Q: The target is a GIY-YIG domain-containing protein from Bacteroidota: MSVCYIIFSPSLNKFYTGITQEPVHIRIEKHNKHQYGAHRFTAKATDWELYLLLEAQSYSHARRMELKIKKMKSAKFIRDLKENLDLQSLLIQQTI

The starting antibody Fv, numbered sequentially along each chain, is: VH: EVTLKESGPALVKPTQTLTLTCTFSGFSLNSIHIKVGWIRQPPGKALEWLANINVNDNKWYNPSLKNRLTISKDTSKNQVVLTMTNMDPVDTATYYCARDTLLYIDVWGQGTMVTVSS VL: DIQMTQSPSSLSASVGDRVTITCLASEDIYGVLAWYQQKPGKAPKLLIYAADILESGVPSRFSGSGSGTDYTLTISSLQPEDFATYYCQQRLGYPLTFGGGTKVEIK

The predicted pose of the binder on its target:
């Protein structure tokens, strides 16, 4: 199963958007343990927590969602996305 | 065929409680994404969304009317009920029930006119 | 609450005219907007959802466009059966607010 996920660090007050085919809590644990390398943005914190999980039809679909979210460059968009199922549905449909 | 039909009184006195029943057929509340809701329209005026309910009994109310509205369902009868307290002449409107799903309202009832007058 | 400002409130046009109706949202709604048609004495009917997707059975002379806060419904060649009032509705957040409506009259 492919997913697009958004995680939040309270200490950084920052969001991070990624994709994975593994269980998302395994992925988050790896971020918090810096297992993706010390140069990665997520290595700046150890308090990453799941903010939003979006199921995708494929890895390619998950990647297109990730790209669209990142291009928005907007924490407000991310908060709106979490709060509004219609917006989530629109994002999923536009990126199939 | 999906249908919804509103029933209730045509005339209500000020301060009374309005109870409207929506009876629907051709679908069931079997997904959290399917909602049945209420919209009203005063004569010659715009549509105003009132409330939605889904299968899990999640409820959404228009905050401007939140203290006056109660929405409930009886899934065994395919019914959704709206109760609105302390009716006033400004609440005179056609009341519609509708199937609300992700991104749109796709099916509307014919509406029932409710007049609030002494 | 997200306010929807719809314009014009009414218009009069001839059969065959191109008609444009606009809705302005008080904040970005990311295209989470539907358009409805309502004929006198009848319930509204869905025309367009997600700002630009035509509902099944709706004539292709209807189209939707827009992004951010600015959204438009266009009727490319007005027909006599298009005499109606048109409403936009934002669906980003509750309450699911409607625009004030645009009454389209045929000359």
């Amino acid at each position: 199963m492919s997913v697009c996920y958004i995680i939040f660090s309270p200490s950084l007050n920052k969001f991070y958007t990624g994709i994975t085919q593994e269980p998302v809590h395994i992925r988050i644990e790896k971020h918090n343990k810096h297992q993706y390398g010390a140069h990665r943005f997520t290595a700046k914190a150890t308090d990453w927590e799941l903010y939003l999980l979006l199921e995708a039809q494929s890895y390619s679909h998950a990647r297109r969602m990730e790209l669209k979210i990142k291009k928005m460059k907007s924490a407000k968009f991310i908060r709106d996305l979490k709060e509004n199922l219609d917006l989530q549905s629109l994002l999923i449909q536009q990126t199939i | 065929e999906v249908t919804l039909k509103e029933s209730g009184p045509a005339l209500v006195k000020p301060t009374q409680t309005l109870t409207l029943t929506c009876t629907f057929s051709g679908f069931s509340l079997n997904s959290i994404h399917i909602k049945v809701g209420w919209i009203r329209q005063p004569p010659g005026k715009a549509l105003e969304w009132l409330a939605n309910i889904n299968v899990n009994d999640n409820k959404w109310y228009n905050p401007s009317l939140k203290n006056r509205l109660t929405i409930s369902k009886d899934t065994s009868k395919n019914q959704v009920v709206l109760t609105m307290t302390n009716m006033d002449p400004v609440d005179t409107a056609t009341y519609y029930c509708a199937r609300d799903t992700l991104l749109y309202i796709d099916v509307w009832g014919q509406g029932t006119m409710v007049t609030v007058s002494s | 609450d997200i306010q929807m400002t719809q314009s014009p409130s009414s218009l009069s046009a001839s059969v065959g005219d191109r008609v444009t109706i606009t809705c302005l949202a008080s904040e970005d709604i990311y295209g989470v907007l539907a358009w409805y048609q309502q004929k006198p004495g009848k319930a509204p009917k869905l025309l367009i959802y997600a700002a630009d997707i035509l509902e099944s059975g709706v004539p292709s002379r209807f189209s939707g466009s827009g992004s951010g806060t600015d959204y438009t419904l266009t009727i490319s060649s007005l027909q006599p059966e298009d005499f109606a009032t048109y409403y936009c509705q934002q669906r980003l957040g509750y309450p699911l607010t409607f625009g004030g409506g645009t009454k389209v009259e045929i000359k």

A: All structures and outcomes here are computed predictions, untested by experiment.

Q: What does light-chain A50S do?

A: It scores far below the starting design, which remains the reference. The alanine only grazes target L90, and with serine there is no reliable model of the complex. A hydroxyl may suit that leucine poorly, but so faint a contact hardly explains the drop.

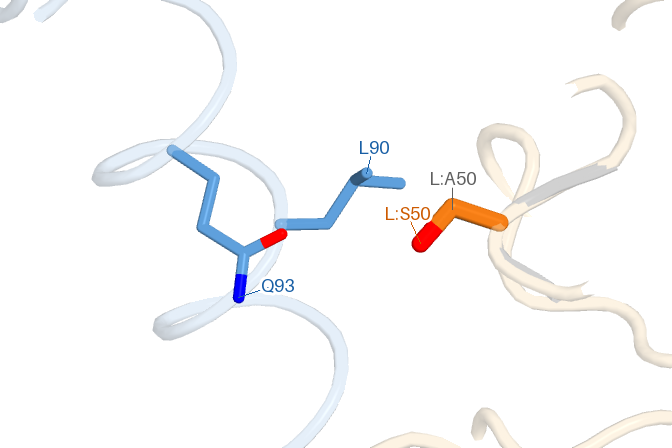
Light-chain A50S overlaid on the reference pose, with the old side chain gray, the new one orange, and target L90 and Q93 blue. Throughout, dashed lines are the polar contacts of just the one model drawn; the text follows the consensus of the predictions, so the two can differ.

Q: And light-chain Y30L?

A: It is predicted to diminish binding sharply. This CDR-L1 tyrosine lies against target M72, F77, D80 and L87 and hydrogen-bonds to D80. With leucine, the antibody cannot be placed confidently, probably because both the broad ring and its hydroxyl are missing.

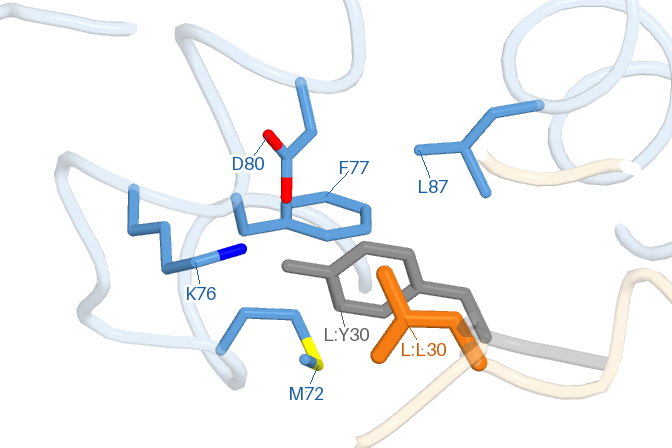
Light-chain Y30L among target M72, F77, D80 and L87.

Q: What about heavy-chain L102Q with light-chain G31Y?

A: The pair scores far below the reference. Heavy-chain L102 rests on target L85 and S89, while light-chain G31 brushes target L90. The candidate has no dependable pose; added polarity at one site or added bulk at the other could be responsible.

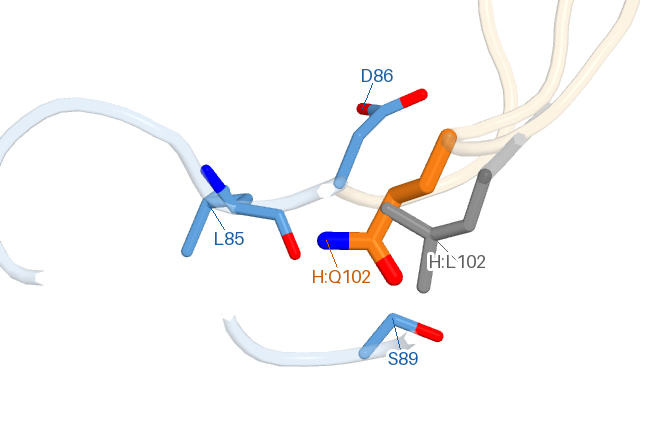
Heavy-chain L102Q overlaid on the reference pose, near target L85, D86 and S89.

Q: How does light-chain L92H fare?

A: Predicted binding is greatly diminished. The CDR-L3 leucine touches target N84 and L87 and hydrogen-bonds to N84 through its backbone. Histidine leaves the pose uncertain, suggesting that a polar ring fits poorly here.

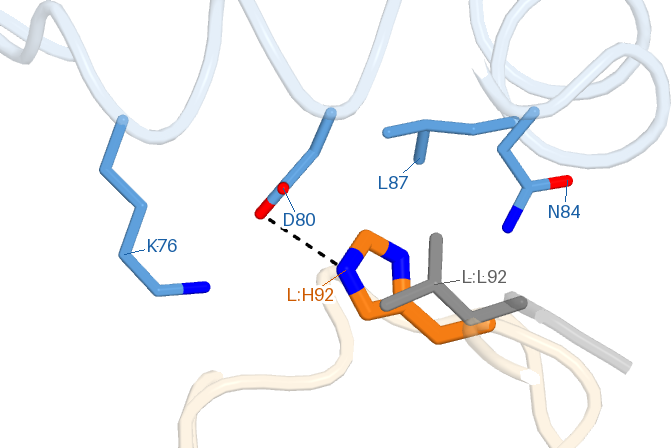
Light-chain L92H beside target D80, N84 and L87.

Q: And heavy-chain N58K with light-chain V32L?

A: This candidate scores above the start and becomes the reference. Light-chain L32 keeps valine's contacts with target D86 and L87 and also reaches L90. Heavy-chain L102 gains contact with target D86, while light-chain L92 loses target L87. Heavy-chain position 58 makes no lasting contact either way, so the longer leucine's hydrophobic reach is a plausible explanation, though neither substitution is tested alone.

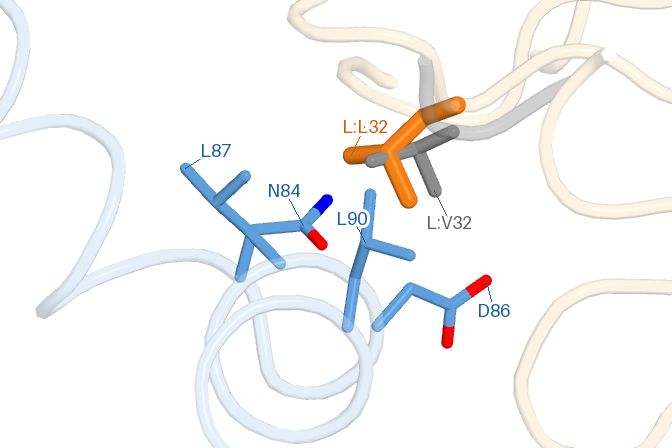
Light-chain V32L beside target D86, L87 and L90.

Q: What does heavy-chain Y104R do?

A: It is predicted to boost binding and is carried forward. Neither residue at this CDR-H3 position steadily touches the target, and heavy-chain L102 loses its contact with target D86. The contacts do not explain the gain.

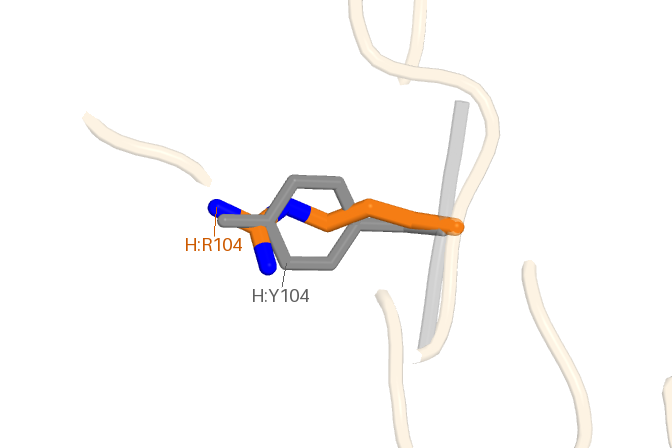
Heavy-chain Y104R, with no target residue close enough to draw.

Q: And light-chain R91H?

A: It scores far below the new reference. The arginine forms a salt bridge with target D86 and a backbone hydrogen bond to target N84; histidine offers only a hydrogen bond to D86. Packing also shifts around heavy-chain L102 and light-chain L92, but losing the charge pair is the likely cost.

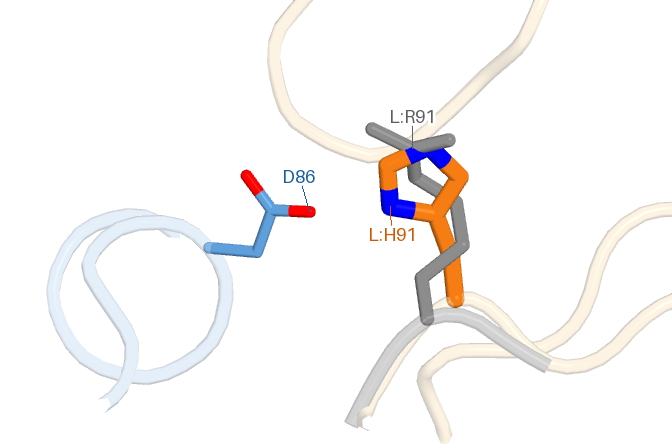
Light-chain R91H beside target D86.

Q: What about light-chain Y30H/L32D?

A: Together they are predicted to diminish binding severely, and no trustworthy pose emerges. The original residues cover target M72, F77, L87 and L90. A smaller polar ring and a carboxylate probably suit that hydrophobic surface poorly, especially beside acidic target D86, though their effects cannot be separated.

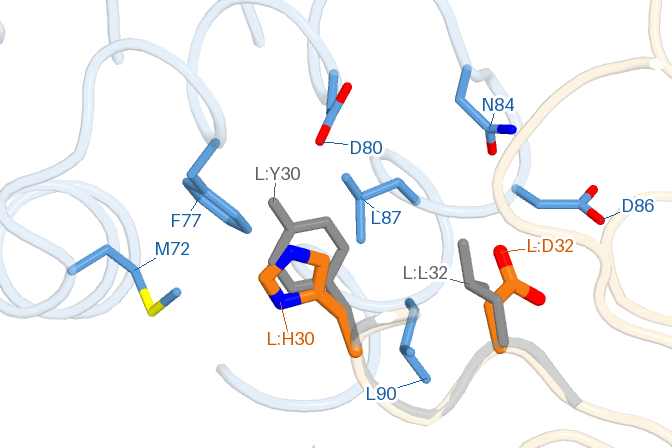
Light-chain Y30H/L32D overlaid on the reference pose, near target F77, D80, D86, L87 and L90.

Q: How does light-chain L32Q/G93F compare?

A: It scores far below the reference, with no convincing placement. Glutamine puts an amide where leucine meets target L87 and L90, and phenylalanine adds a ring where glycine just skims target N84. Either could disrupt the fit.

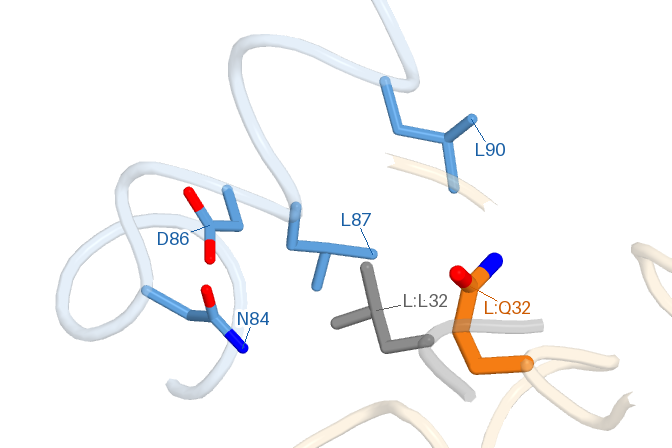
Light-chain L32Q near target D86, L87 and L90.

Q: And heavy-chain L102Y with light-chain R91H?

A: Modelled binding is strongly diminished. The tyrosine keeps target S89 but loses L85, the histidine lacks the salt bridge to target D86, and light-chain Y30 and L32 shed some packing. Heavy-chain H33 gains hydrogen bonds to target D86 and S89, and heavy-chain K35 a salt bridge to D86, apparently without compensating. R91H scores poorly alone, so the tyrosine's share is unclear.

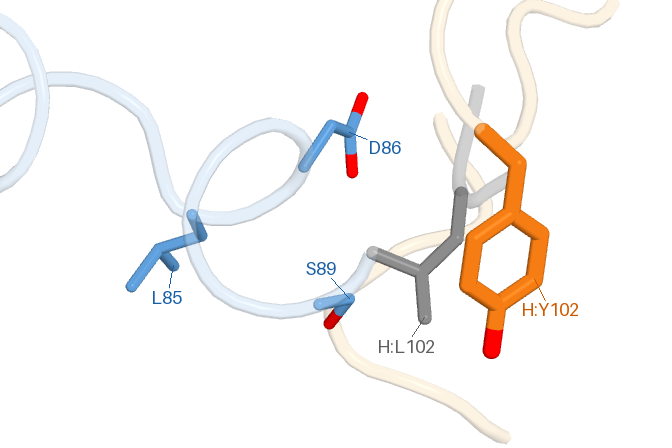
Heavy-chain L102Y beside target L85, D86 and S89.

Q: What does light-chain L92I do?

A: It scores far below the reference. The backbone hydrogen bond to target N84 survives, but packing moves from target D80, where the leucine now sits, to N84 and L87. Branching nearer the backbone may strain the loop, though the contacts alone do not account for so large a loss.

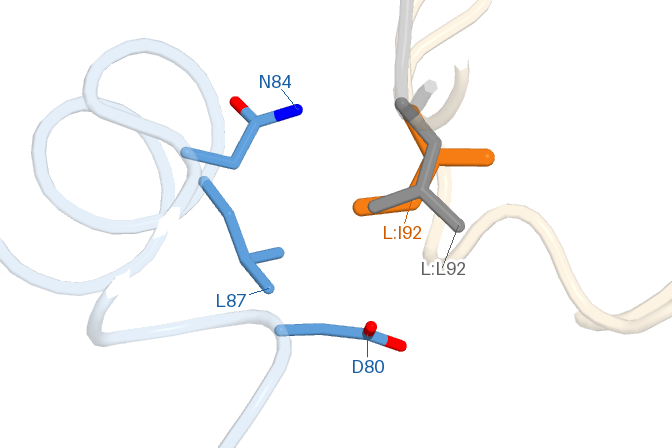
Light-chain L92I among target D80, N84 and L87.

Q: And heavy-chain L103W?

A: It scores about level with the reference, so leucine stays. Tryptophan retains the packing and backbone hydrogen bond to target D86, adds a bond to that residue's backbone, and spreads over target S89, L90 and Q93. Light-chain E27 also comes near the similarly charged target D80, which may offset the extra contact.

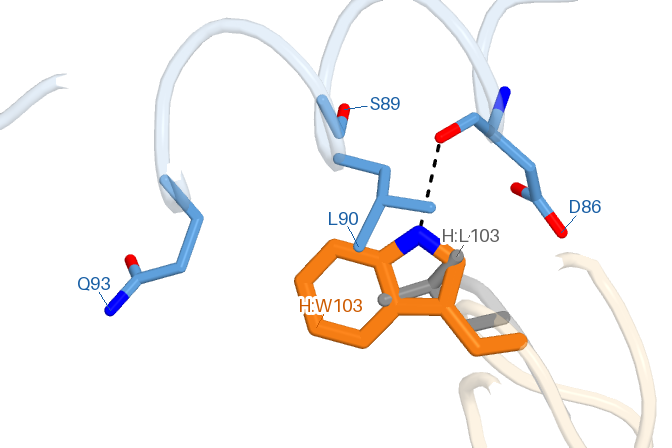
Heavy-chain L103W with target D86, S89, L90 and Q93.

Q: What about light-chain R91Y?

A: This is predicted to diminish binding greatly. Tyrosine preserves the backbone bond to target N84 and leans on target D86 but cannot form a salt bridge. Taken with histidine, this suggests that the positive charge matters.

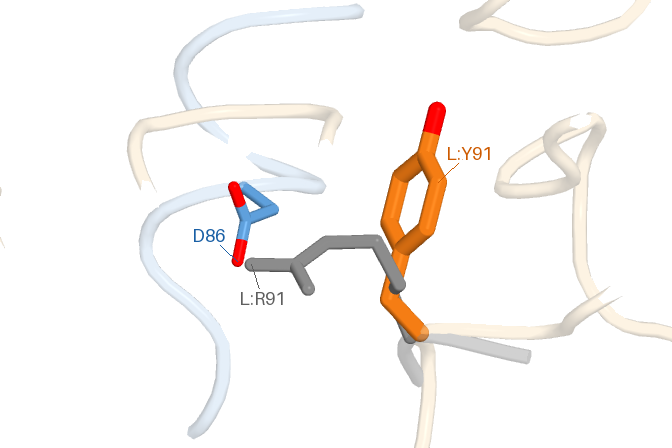
Light-chain R91Y next to target D86.

Q: How does light-chain G93R fare?

A: Predicted binding is essentially unchanged, and glycine is kept. In place of a glancing contact with target N84, arginine makes a salt bridge to target D80 but approaches positive target K76. Attraction and repulsion may cancel.

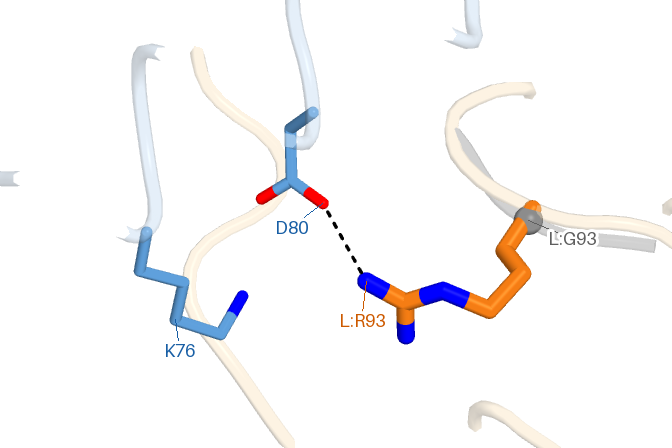
Light-chain G93R near target K76 and D80.

Q: And heavy-chain L103P?

A: It scores far below the reference. Proline still touches target D86, but the backbone hydrogen bond disappears. Proline has no amide hydrogen to donate, whereas the tolerated tryptophan does, so that bond is probably important.

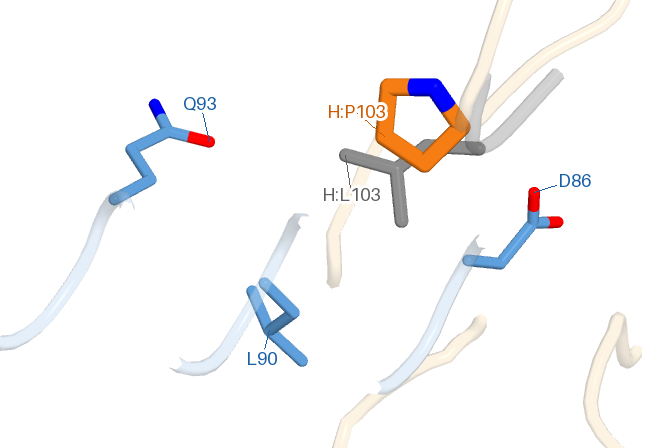
Heavy-chain L103P with target D86, L90 and Q93.

Q: What does heavy-chain L102T do?

A: It scores above the reference and replaces it. Leucine presses against target L85 and S89, whereas threonine only brushes D86 and S89. A smaller, more polar residue may let the loop settle better, but the contacts give no clear reason.

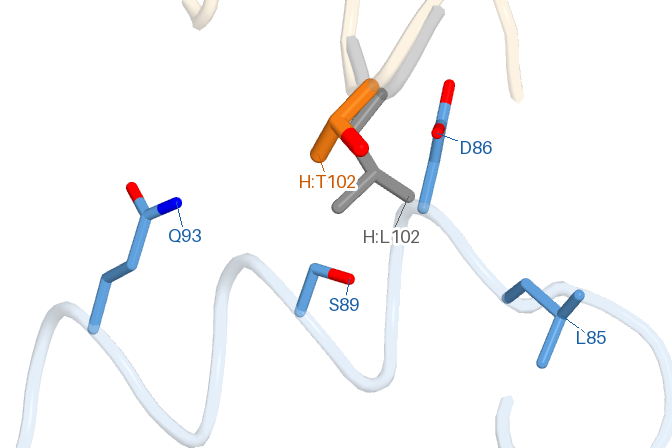
Heavy-chain L102T near target L85, D86 and S89.

Q: And heavy-chain T102S/L103F?

A: The combination is predicted to diminish binding sharply. Serine retains only a faint contact with target D86, while phenylalanine keeps leucine's contacts and adds target S89, L90 and Q93. However, heavy-chain I32 leaves target L85, and light-chain R91 loses its salt bridge to target D86. Those losses may outweigh the gains, though neither substitution can be singled out.

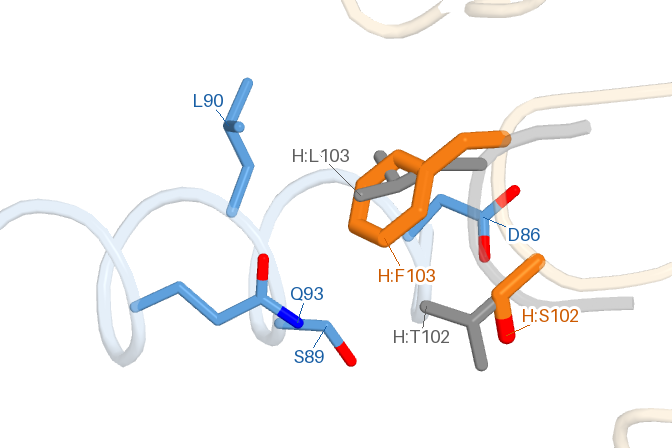
Heavy-chain T102S/L103F with target D86, S89, L90 and Q93.

Q: What about light-chain Y30K?

A: It scores far below the reference. Lysine still reaches target F77 and L87 but loses M72 and D80, including the hydrogen bond. It forms no salt bridge with D80, and its flexible chain seems a poor replacement for the ring.

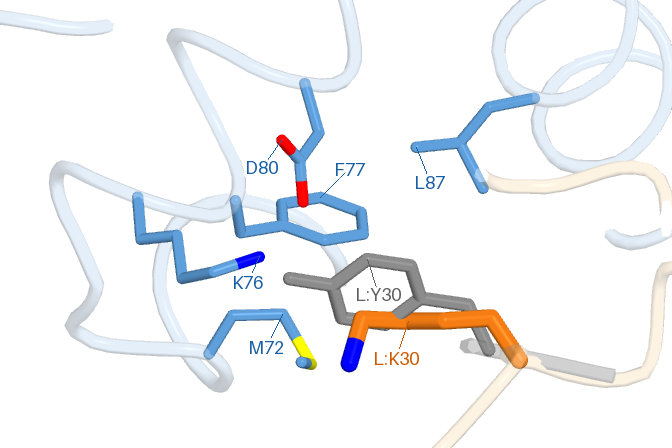
Light-chain Y30K among target M72, F77, D80 and L87.

Q: Which candidate is best overall?

A: The one carrying heavy-chain N58K/L102T/Y104R and light-chain V32L. It scores far above the start, with a confidently predicted interface: VH: EVTLKESGPALVKPTQTLTLTCTFSGFSLNSIHIKVGWIRQPPGKALEWLANINVNDKKWYNPSLKNRLTISKDTSKNQVVLTMTNMDPVDTATYYCARDTTLRIDVWGQGTMVTVSS VL: DIQMTQSPSSLSASVGDRVTITCLASEDIYGLLAWYQQKPGKAPKLLIYAADILESGVPSRFSGSGSGTDYTLTISSLQPEDFATYYCQQRLGYPLTFGGGTKVEIK

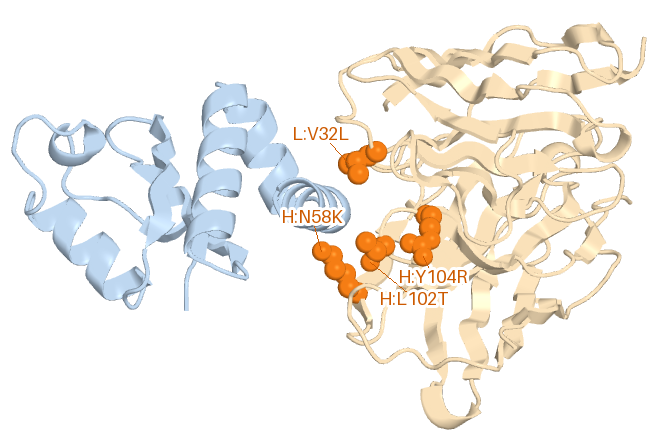
The final complex, with the target pale blue, the binder pale orange and side chains that differ from the start as orange spheres.

Q: What does this target want from a binder?

A: On the light chain, the predictions favor tyrosine at 30 to cover target M72, F77 and L87 and hydrogen-bond to D80, and leucine at 32 to reach target L90. They also favor arginine at 91 to pair with target D86, and leucine at 92, whose backbone bonds to target N84. Light-chain E27 adds a salt bridge to target K76.

On the heavy chain, they favor threonine over leucine at 102, a backbone at 103 that can donate a hydrogen bond to target D86, and arginine over tyrosine at 104, despite no steady contact. Heavy-chain I32 and H33 cover target L85.

They argue against proline at heavy-chain 103 and, on the light chain, against serine at 50, histidine or isoleucine at 92, and losing the charge at 91. Polar residues at light-chain 32 also look unfavorable, though they appear only in paired substitutions. Extra contacts alone do not ensure better predicted binding.